# Binding a strand edge and a loop tryptophan on a bacterial phosphatase

The edge of a beta sheet poses a mixed chemical problem. Its backbone offers hydrogen bonds that demand precise geometry, while the side chains around it can range from greasy to charged. Here the edge lies beside a tryptophan-bearing loop in a tyrosine specific protein phosphatases domain-containing protein from Micrococcales, and the partner is an 81-residue minibinder. Every structure and binding effect below is computed, not measured.

Target sequence: MTDTALYAPSWVDKSLLPTELVTMIAPGLYQGGTADDAWLGAATTRRDRDDTSDFDAVVTLFAWALPCSWGVEELRYGFPDAHPDLADMTRVVAAARWAHERWSAGDRVLIRCQAGLNRSGLVTVLVLMLSGRTAHDAIRLVREHRSAYALFNPDFVDWLVDRAPAALASDVVPG

Starting binder: MIIEAESGREFQVQRDLSNDRLLLASKDPPGPEREPLVPEDPGASEPVHSADVDGVTIVLPDDDFELTEEELEEIRAALRR

Here is the predicted structure of the unmutated complex.
Amino acid sequence: MTDTALYAPSWVDKSLLPTELVTMIAPGLYQGGTADDAWLGAATTRRDRDDTSDFDAVVTLFAWALPCSWGVEELRYGFPDAHPDLADMTRVVAAARWAHERWSAGDRVLIRCQAGLNRSGLVTVLVLMLSGRTAHDAIRLVREHRSAYALFNPDFVDWLVDRAPAALASDVVPG
Amino acid sequence: MIIEAESGREFQVQRDLSNDRLLLASKDPPGPEREPLVPEDPGASEPVHSADVDGVTIVLPDDDFELTEEELEEIRAALRR
């Protein structure tokens, strides 16, 4: 039986989309889109602020996003919202480790992509898994806080369940 | 990270894992009301203007932007930390 809680609905209802540009997933850990994504329905209120100025560290997963506010640490890796084979998953994991290190140190950390659903969901789940959660539990938390439609890309969900545990267990450098 | 150069300019360097490069922003002079110069097309595969810092490409804000040799060394030293 397919675990229906693991996959987002296959149809889009506007009530399933996030109502905020940025959402807190856990204390100090945030997931979001970019300020220019008007389809999220928040463009006027978010346009008044550089949405990165409230954060200490930001991971940006949409290559065309403008740089973060002055004084914010930023790590960028833009990749397609498509099958994981079209990305360098080693770099995706590196972005998650960078974020997790800063979040563990007490920083307010934002993980953002264009829409704030799939790519940012993927990396946010990886950060939660680095803190000890299973892929299933982390996906549930992202959807609970961000949107039931978050991580609607089933290829990212499959990768998180099947591949991420091994990828996160690997030590990059023996010395 | 923010680098306070001896020249009086401030730089902010962000890491971009796409093509293993860095993005540089600059304030001259520093200050909260100073609008930084930033790269305006950070997703472009071929940057309009760049410099080399220890074999790493650093994307500069625009084609008129220049770094002094001293500023390059300060950036290089900061990146080694």
């Amino acid at each position: 039986m397919t675990d229906t809680a693991l996959y987002a609905p296959s149809w889009v209802d506007k009530s399933l989309l996030p109502t905020e540009l940025v959402t807190m997933i856990a204390p100090g850990l945030y997931q979001g889109g970019t300020a220019d994504d008007a389809w999220l329905g928040a463009a006027t209120t978010r346009r008044d602020r550089d949405d990165t100025s409230d954060f200490d560290a930001v991971v940006t997963l949409f290559a065309w996003a403008l740089p973060c506010s002055w004084g914010v640490e930023e790590l960028r890796y833009g990749f397609p919202d498509a099958h994981p084979d079209l990305a360098d998953m080693t770099r995706v994991v590196a972005a998650a480790r960078w974020a997790h290190e800063r979040w563990s140190a007490g920083d307010r950390v934002l993980i953002r992509c264009q829409a704030g659903l799939n790519r940012s969901g993927l990396v946010t789940v990886l950060v939660l898994m680095l803190s000890g959660r299973t892929a299933h539990d982390a996906i549930r938390l992202v959807r609970e806080h961000r949107s039931a439609y978050a991580l609607f890309n089933p290829d990212f969900v499959d990768w998180l369940v099947d591949r991420a545990p091994a990828a996160l267990a690997s030590d990059v450098v023996p010395g | 990270m923010i680098i306070e150069a001896e020249s009086g300019r401030e730089f902010q360097v962000q890491r971009d894992l796409s093509n293993d490069r860095l993005l540089l922003a600059s304030k001259d002079p520093p200050g909260p009301e100073r609008e930084p110069l930033v790269p305006e097309d950070p997703g472009a595969s071929e940057p309009v203007h760049s410099a080399d810092v220890d074999g790493v490409t650093i994307v500069l804000p625009d084609d008129d932007f220049e770094l002094t040799e001293e500023e390059l060394e300060e950036i290089r030293a900061a990146l080694r930390r």

At the start, binder R15 and L17 pair their backbones with target R76, and binder D20 forms a salt bridge with target R91. Binder I2, E10, Q12, A25, K27 and P36 gather around target W70. All mutations are in the binder, and each mutant is compared with its parent, the best design so far.

## The binder's long loop

E to Y at position 40 gives a far poorer predicted binder and is dropped. The glutamate only grazes target L66, yet the tyrosine mutant cannot be placed reliably on the target. Such a faint contact does not explain so large a change.

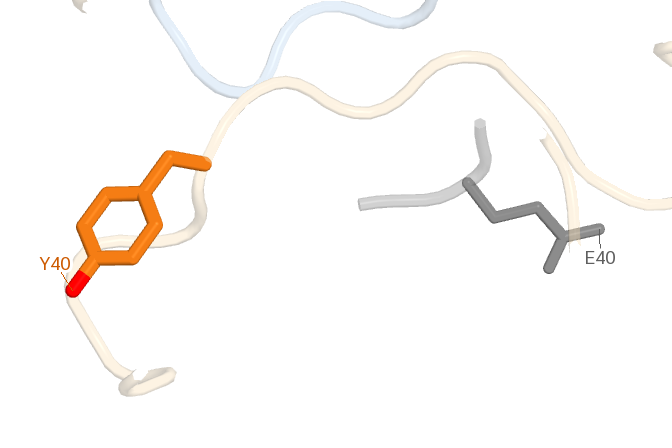
E to Y at position 40, laid onto the parent's pose, with no target residue near enough to draw; close-ups show old side chains in gray, new ones in orange and target residues in blue. Only one of the repeated predictions is pictured each time, with dashes for its possible hydrogen bonds; the discussion ignores those that don't recur across predictions.

Combining E to K at position 40 with P to K at position 42 makes a poorer predicted binder, so the parent stays. Binder K40 finds no lasting partner, and K42 skims target A65 and L66, where the proline skimmed A63, A65 and R76. Positive charge may be unwelcome near that arginine, but neither lysine is tested alone.

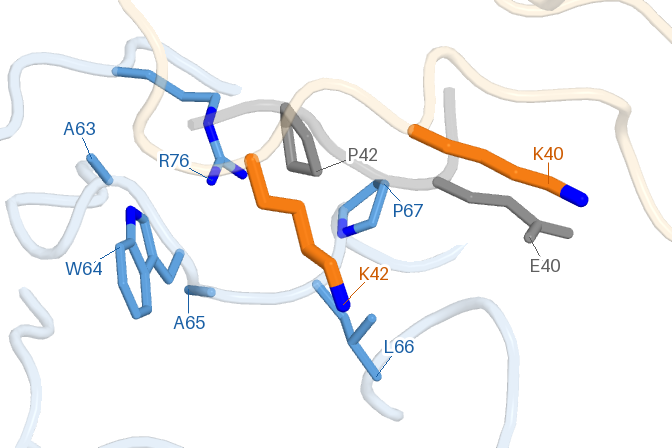
P to K at position 42 and E to K at position 40, with target A63 through P67 and R76.

## The pairing strand and its neighbor

Together, R to I at position 15, E to L at position 35, P to A at position 42 and L to F at position 60 yield a better predicted binder, which becomes the parent. The pose shifts. Binder I15 keeps the arginine's contacts with target L75 and R76, adds backbone pairing with E74 and reaches W98. Isoleucine favors strands and suits a nonpolar patch, so it is a plausible contributor, though the credit cannot be divided. Binder L35 only brushes target R49, while A42 and F60 make no stable contact.

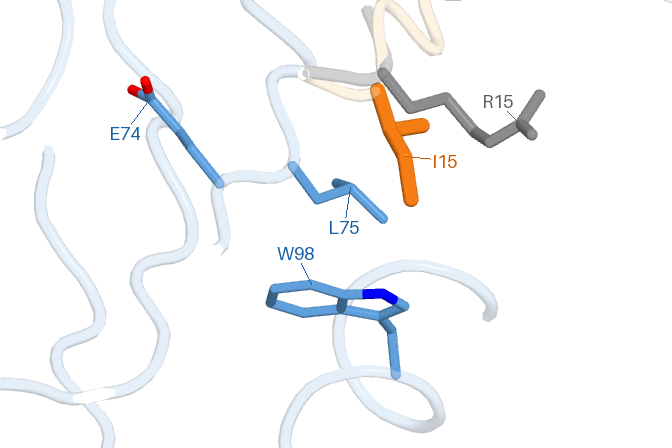
R to I at position 15, with target E74, L75 and W98.

S to A at position 26 produces a better predicted binder and is carried forward. Both side chains lie at the fringe of target W70, so the benefit is probably indirect. Among the nearby adjustments, binder E10 settles against W70, and binder Q14 gives up a hydrogen bond to target E74 while gaining one to the V72 backbone.

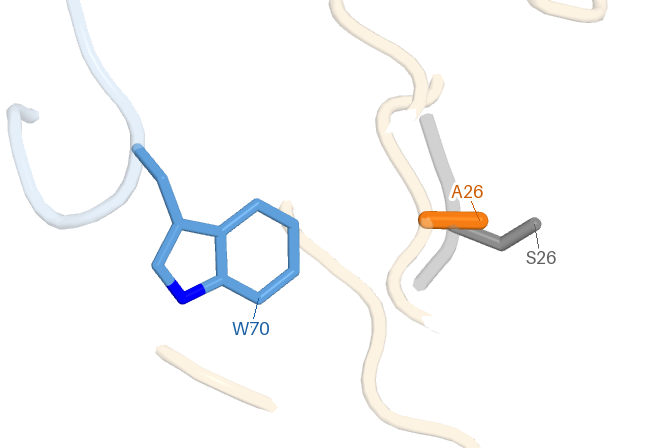
S to A at position 26, with target W70.

## Around target W64 and W70

On this parent, E to Y at position 40 leaves predicted binding about the same and is not kept. Either side chain rests against target W64. Binder E33 gains a salt bridge to target R49, while binder S18 loses a hydrogen bond to the target's G78 backbone, so gains and losses may cancel.

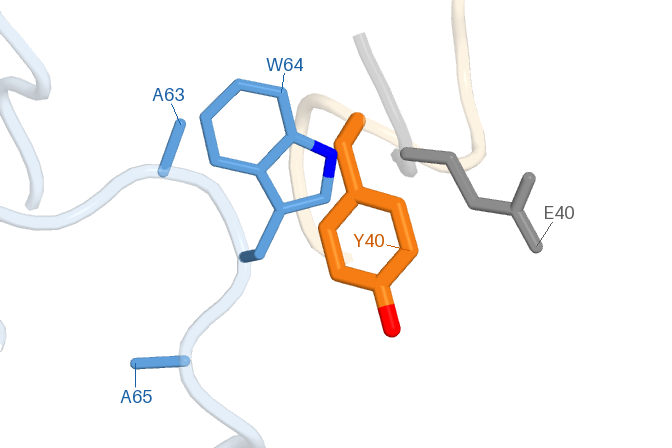
E to Y at position 40, with target A63, W64 and A65.

The mutant with E to F at position 10 and K to W at position 27 is a far poorer predicted binder and is set aside. Both original side chains lie against target W70, and the mutant has no dependable pose. Aromatic rings might seem natural partners for tryptophan, but this space may accommodate slender, flexible chains more easily.

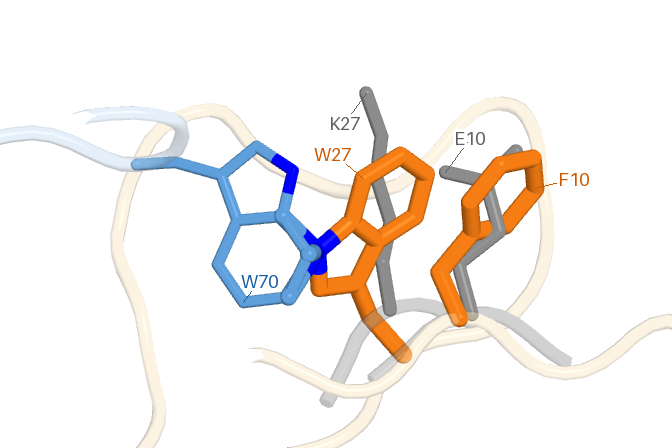
K to W at position 27 and E to F at position 10, with target W70.

## The fourth strand and the long loop

A to V at position 51 makes a poorer predicted binder, and alanine stays. This position in the binder's fourth strand has no persistent target contact with either residue, so the interface offers no explanation.

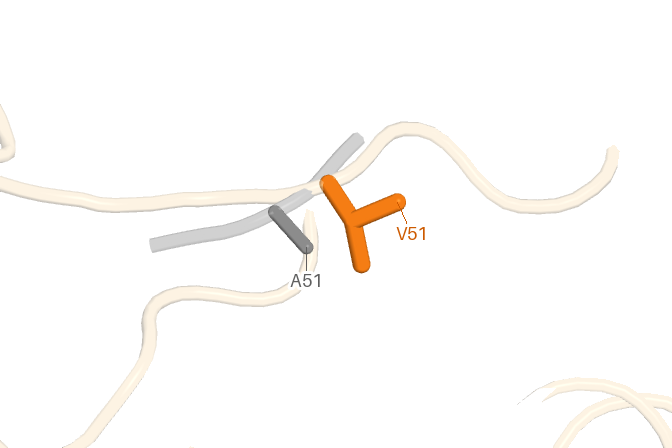
A to V at position 51, with no target residue close enough to show.

Pairing P to S at position 30 with E to Y at position 40 gives a better predicted binder, and both mutations join the parent. Binder Y40 lies against target L66, whereas the glutamate lay against W64. Position 30 engages the target neither before nor after. Removing the proline may let the loop present the ring to the nonpolar leucine. The tyrosine alone made little difference on this same parent, which points to S30, either by itself or in combination.

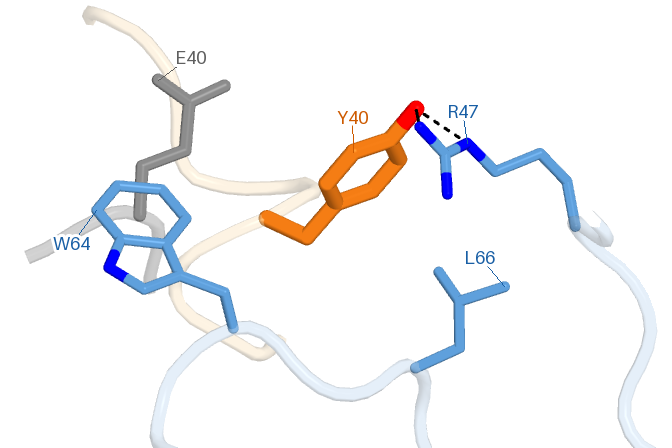
E to Y at position 40, with the old binder laid onto the new pose beside target R47, W64 and L66.

## Along the target's strand edge

A mutant carrying I to V at position 2, F to W at position 11, Q to F at position 12 and L to M at position 35 is a far poorer predicted binder and is discarded. No trustworthy pose emerges. In the parent, all these positions border target W70, although F11 only faintly. Binder Q12 also hydrogen bonds to the backbone of target G71 and V72. A phenylalanine side chain cannot do that, making it a reasonable suspect.

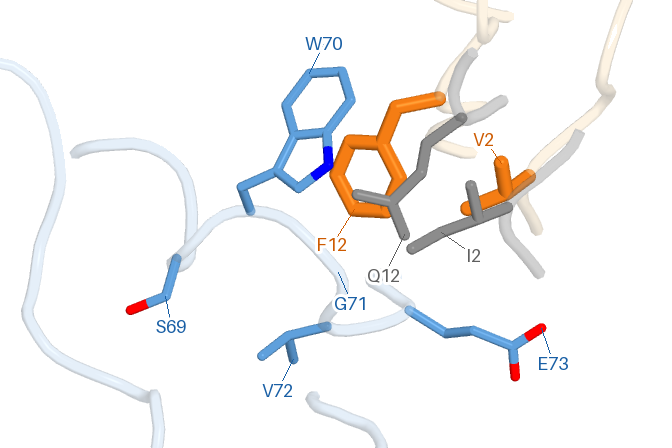
Q to F at position 12 and I to V at position 2, with target S69 through E73.

Q to F at position 12, L to Q at position 17, S to G at position 18 and V to L at position 38 add up to a far poorer predicted binder, and the parent stands. The mutant's placement is again unresolved. Besides removing the Q12 amide, it puts a polar group where binder L17 nestles against target L75 and Y77. It also alters binder S18, which bonds to the target's G78 backbone, and binder V38, which meets target P67 and R76. Any of these could matter.

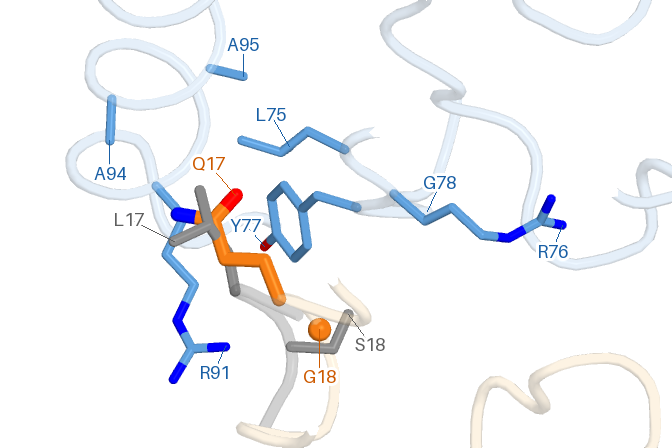
L to Q at position 17 and S to G at position 18, with target L75 through G78, R91, A94 and A95.

## Near target P67, and the fourth strand

With L to Q at position 35 and V to P at position 38, the design is a poorer predicted binder, so neither is kept. Binder Q35 leaves target P67 and W70 to hydrogen bond with R49 and the D48 backbone. Binder P38 spreads along target W64 through P67 but lets go of R76. The new polar bonds may not repay the lost cover on the tryptophan.

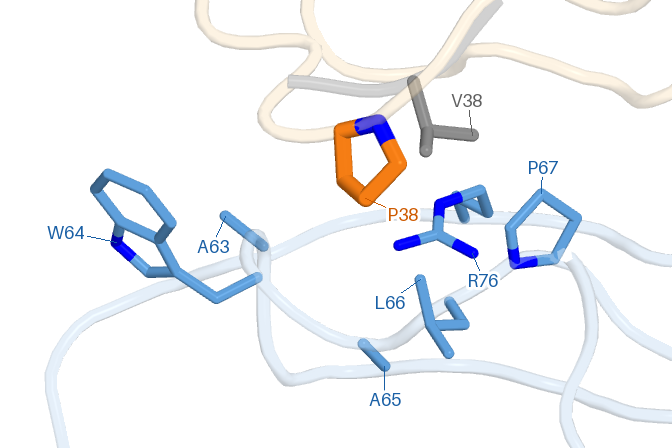
V to P at position 38, with target A63 through P67 and R76.

Tried on the current parent, A to V at position 51 gives a comparable predicted binder and is not adopted. The position still has no steady partner on the target, and the contacts do not reveal why the earlier penalty disappears.

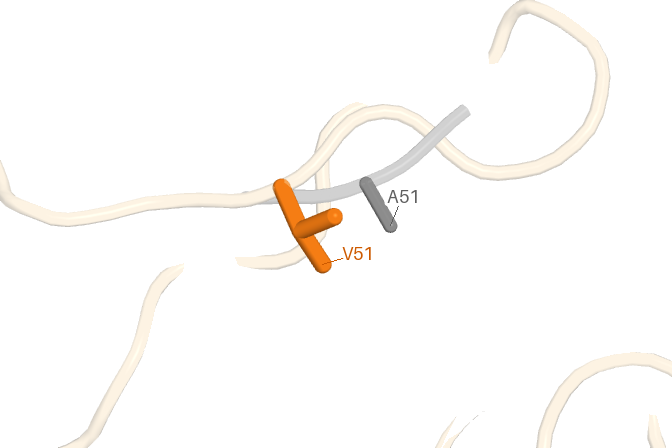
A to V at position 51, with no target residue within drawing distance.

## From target R91 back to the strand edge

D to P at position 20 results in a far poorer predicted binder, and aspartate is retained. Proline still touches target R91 but cannot form the aspartate's salt bridge. It also lacks a backbone amide hydrogen and may distort the binder's third strand, so both charge and shape could contribute.

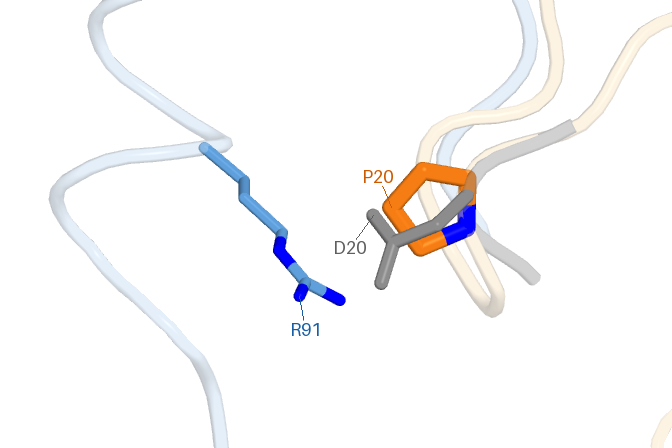
D to P at position 20, with target R91.

Changing Q to N at position 14, K to L at position 27, L to I at position 35 and P to N at position 39 creates a far poorer predicted binder, which is dropped. The shorter binder N14 still bonds to the target's E74 backbone but no longer reaches V72 or E73. Binder L27 stays against target W70, while I35 hardly meets it, and binder N39 loses the proline's contact with target W64. The cost may be spread across these positions.

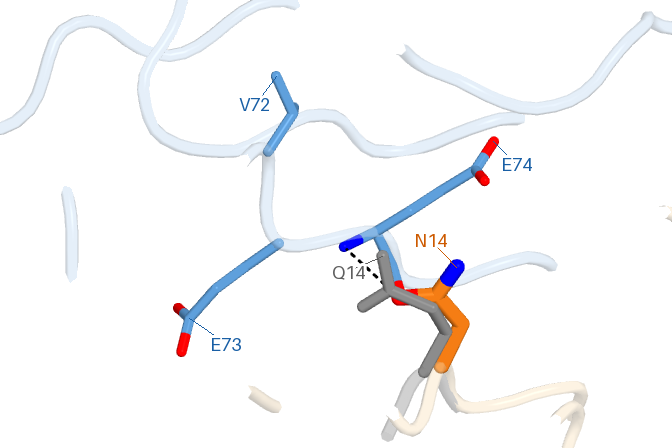
Q to N at position 14, with target V72, E73 and E74.

L to G at position 23 makes a far poorer predicted binder, so leucine stays. It has only glancing contact with target R76, and glycine has no stable contact at all. Because glycine favors strands poorly, lost structural support seems the likelier cause. Consistent with a wider disturbance, hydrogen bonds from binder M1 to target E73 and from binder Q14 to target V72 disappear.

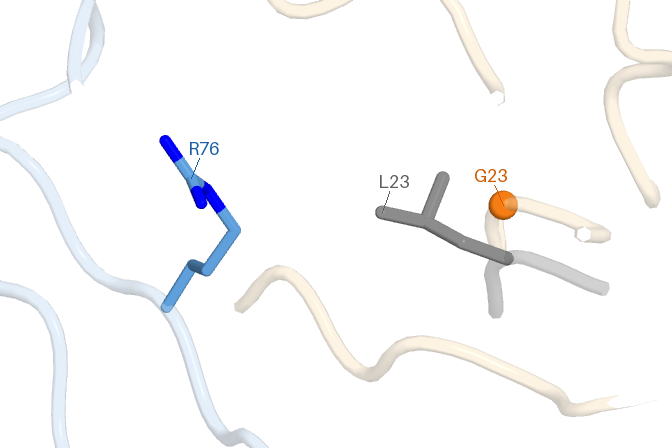
L to G at position 23, with target R76.

## The rim around target W70

Q to V at position 12 plus E to Y at position 33 gives a far poorer predicted binder and is not kept. Both original residues flank target W70, and the mutant finds no convincing pose. Like phenylalanine, valine cannot replace the glutamine's hydrogen bonds to target G71 and V72. That fits every mutant at position 12, although each carries other mutations too.

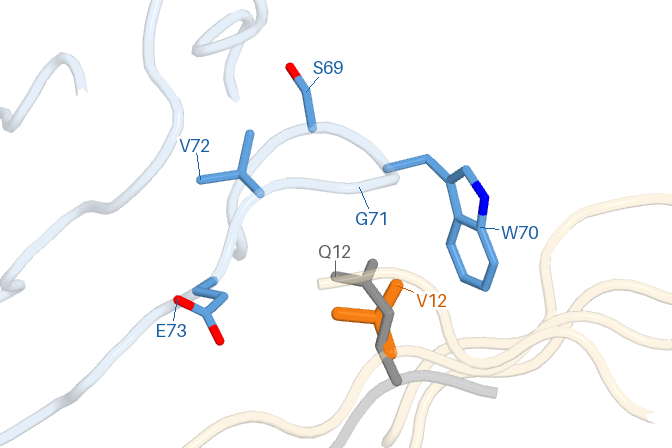
Q to V at position 12, with target S69 through E73.

The combination of E to A at position 10, F to L at position 11, E to S at position 33 and V to R at position 38 is a far poorer predicted binder, leaving the parent in place. Binder A10 and S33 still meet target W70, with less surface to offer, and L11 remains marginal. Binder R38 swaps valine's contacts with target P67 and R76 for a hydrogen bond to the W64 backbone. Thinner packing and positive charge near R76 are both possible causes.

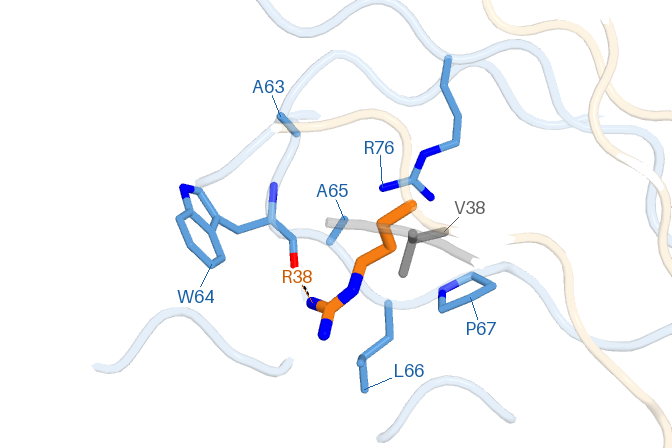
V to R at position 38, with target A63 through P67 and R76.

E to D at position 33 with L to F at position 35 yields a far poorer predicted binder and is discarded. Binder D33 leaves target W70 for a salt bridge with R49, while binder F35 keeps target P67 and W70 and adds R49. Meanwhile, binder M1 and Q14 lose their hydrogen bonds to target E73 and V72, respectively. The contacts with R49 apparently do not compensate.

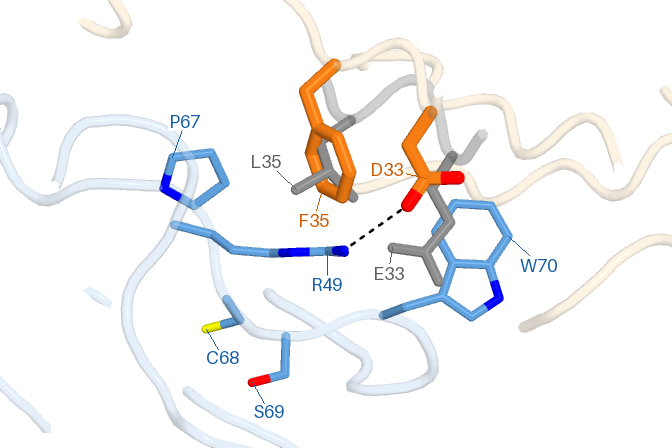
L to F at position 35 and E to D at position 33, with target R49 and P67 through W70.

## What this surface wants

The best design overall is the parent formed by adding S30 and Y40, and it is a far better predicted binder than the start. It also carries I15, A26, L35, A42 and F60, and its interface is modelled with confidence.

Final binder: MIIEAESGREFQVQIDLSNDRLLLAAKDPSGPERLPLVPYDAGASEPVHSADVDGVTIVFPDDDFELTEEELEEIRAALRR

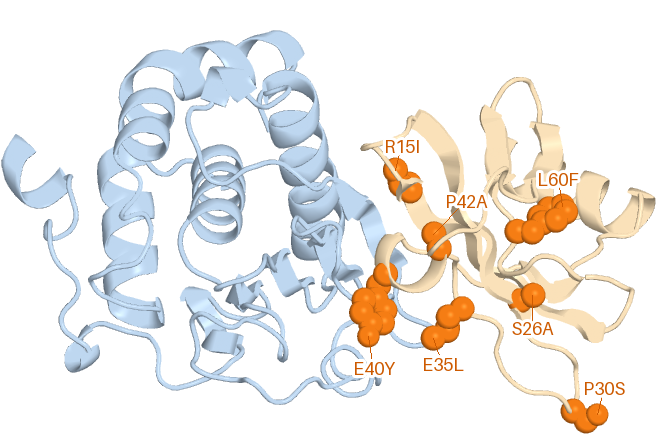
The final complex, with the target in pale blue, the binder in pale orange and side chains that differ from the start as orange spheres.

The predictions favor a binder that pairs its backbone with target E74 and R76, using nonpolar residues at positions 15 and 17 that also cover target L75, Y77 and W98. Glutamines at binder positions 12 and 14 supply amides long enough to reach the backbone of target G71, V72 and E74. At the other end, an aspartate at binder position 20 complements target R91.

Around target W70, the favored arrangement uses binder I2 and L35 along with the flexible chains of E10, K27 and E33. Binder V38, P39 and Y40 extend the cover to target P67, W64 and L66, though the tyrosine features in an improvement only alongside S30.

The clearest things to avoid are proline at binder position 20 and glycine at position 23, each tested alone. The combined mutants also argue, less directly, against crowding target W70 with aromatic rings, shortening or removing the binder's glutamine amides, and trading contact with that tryptophan for polar bonds to target R49.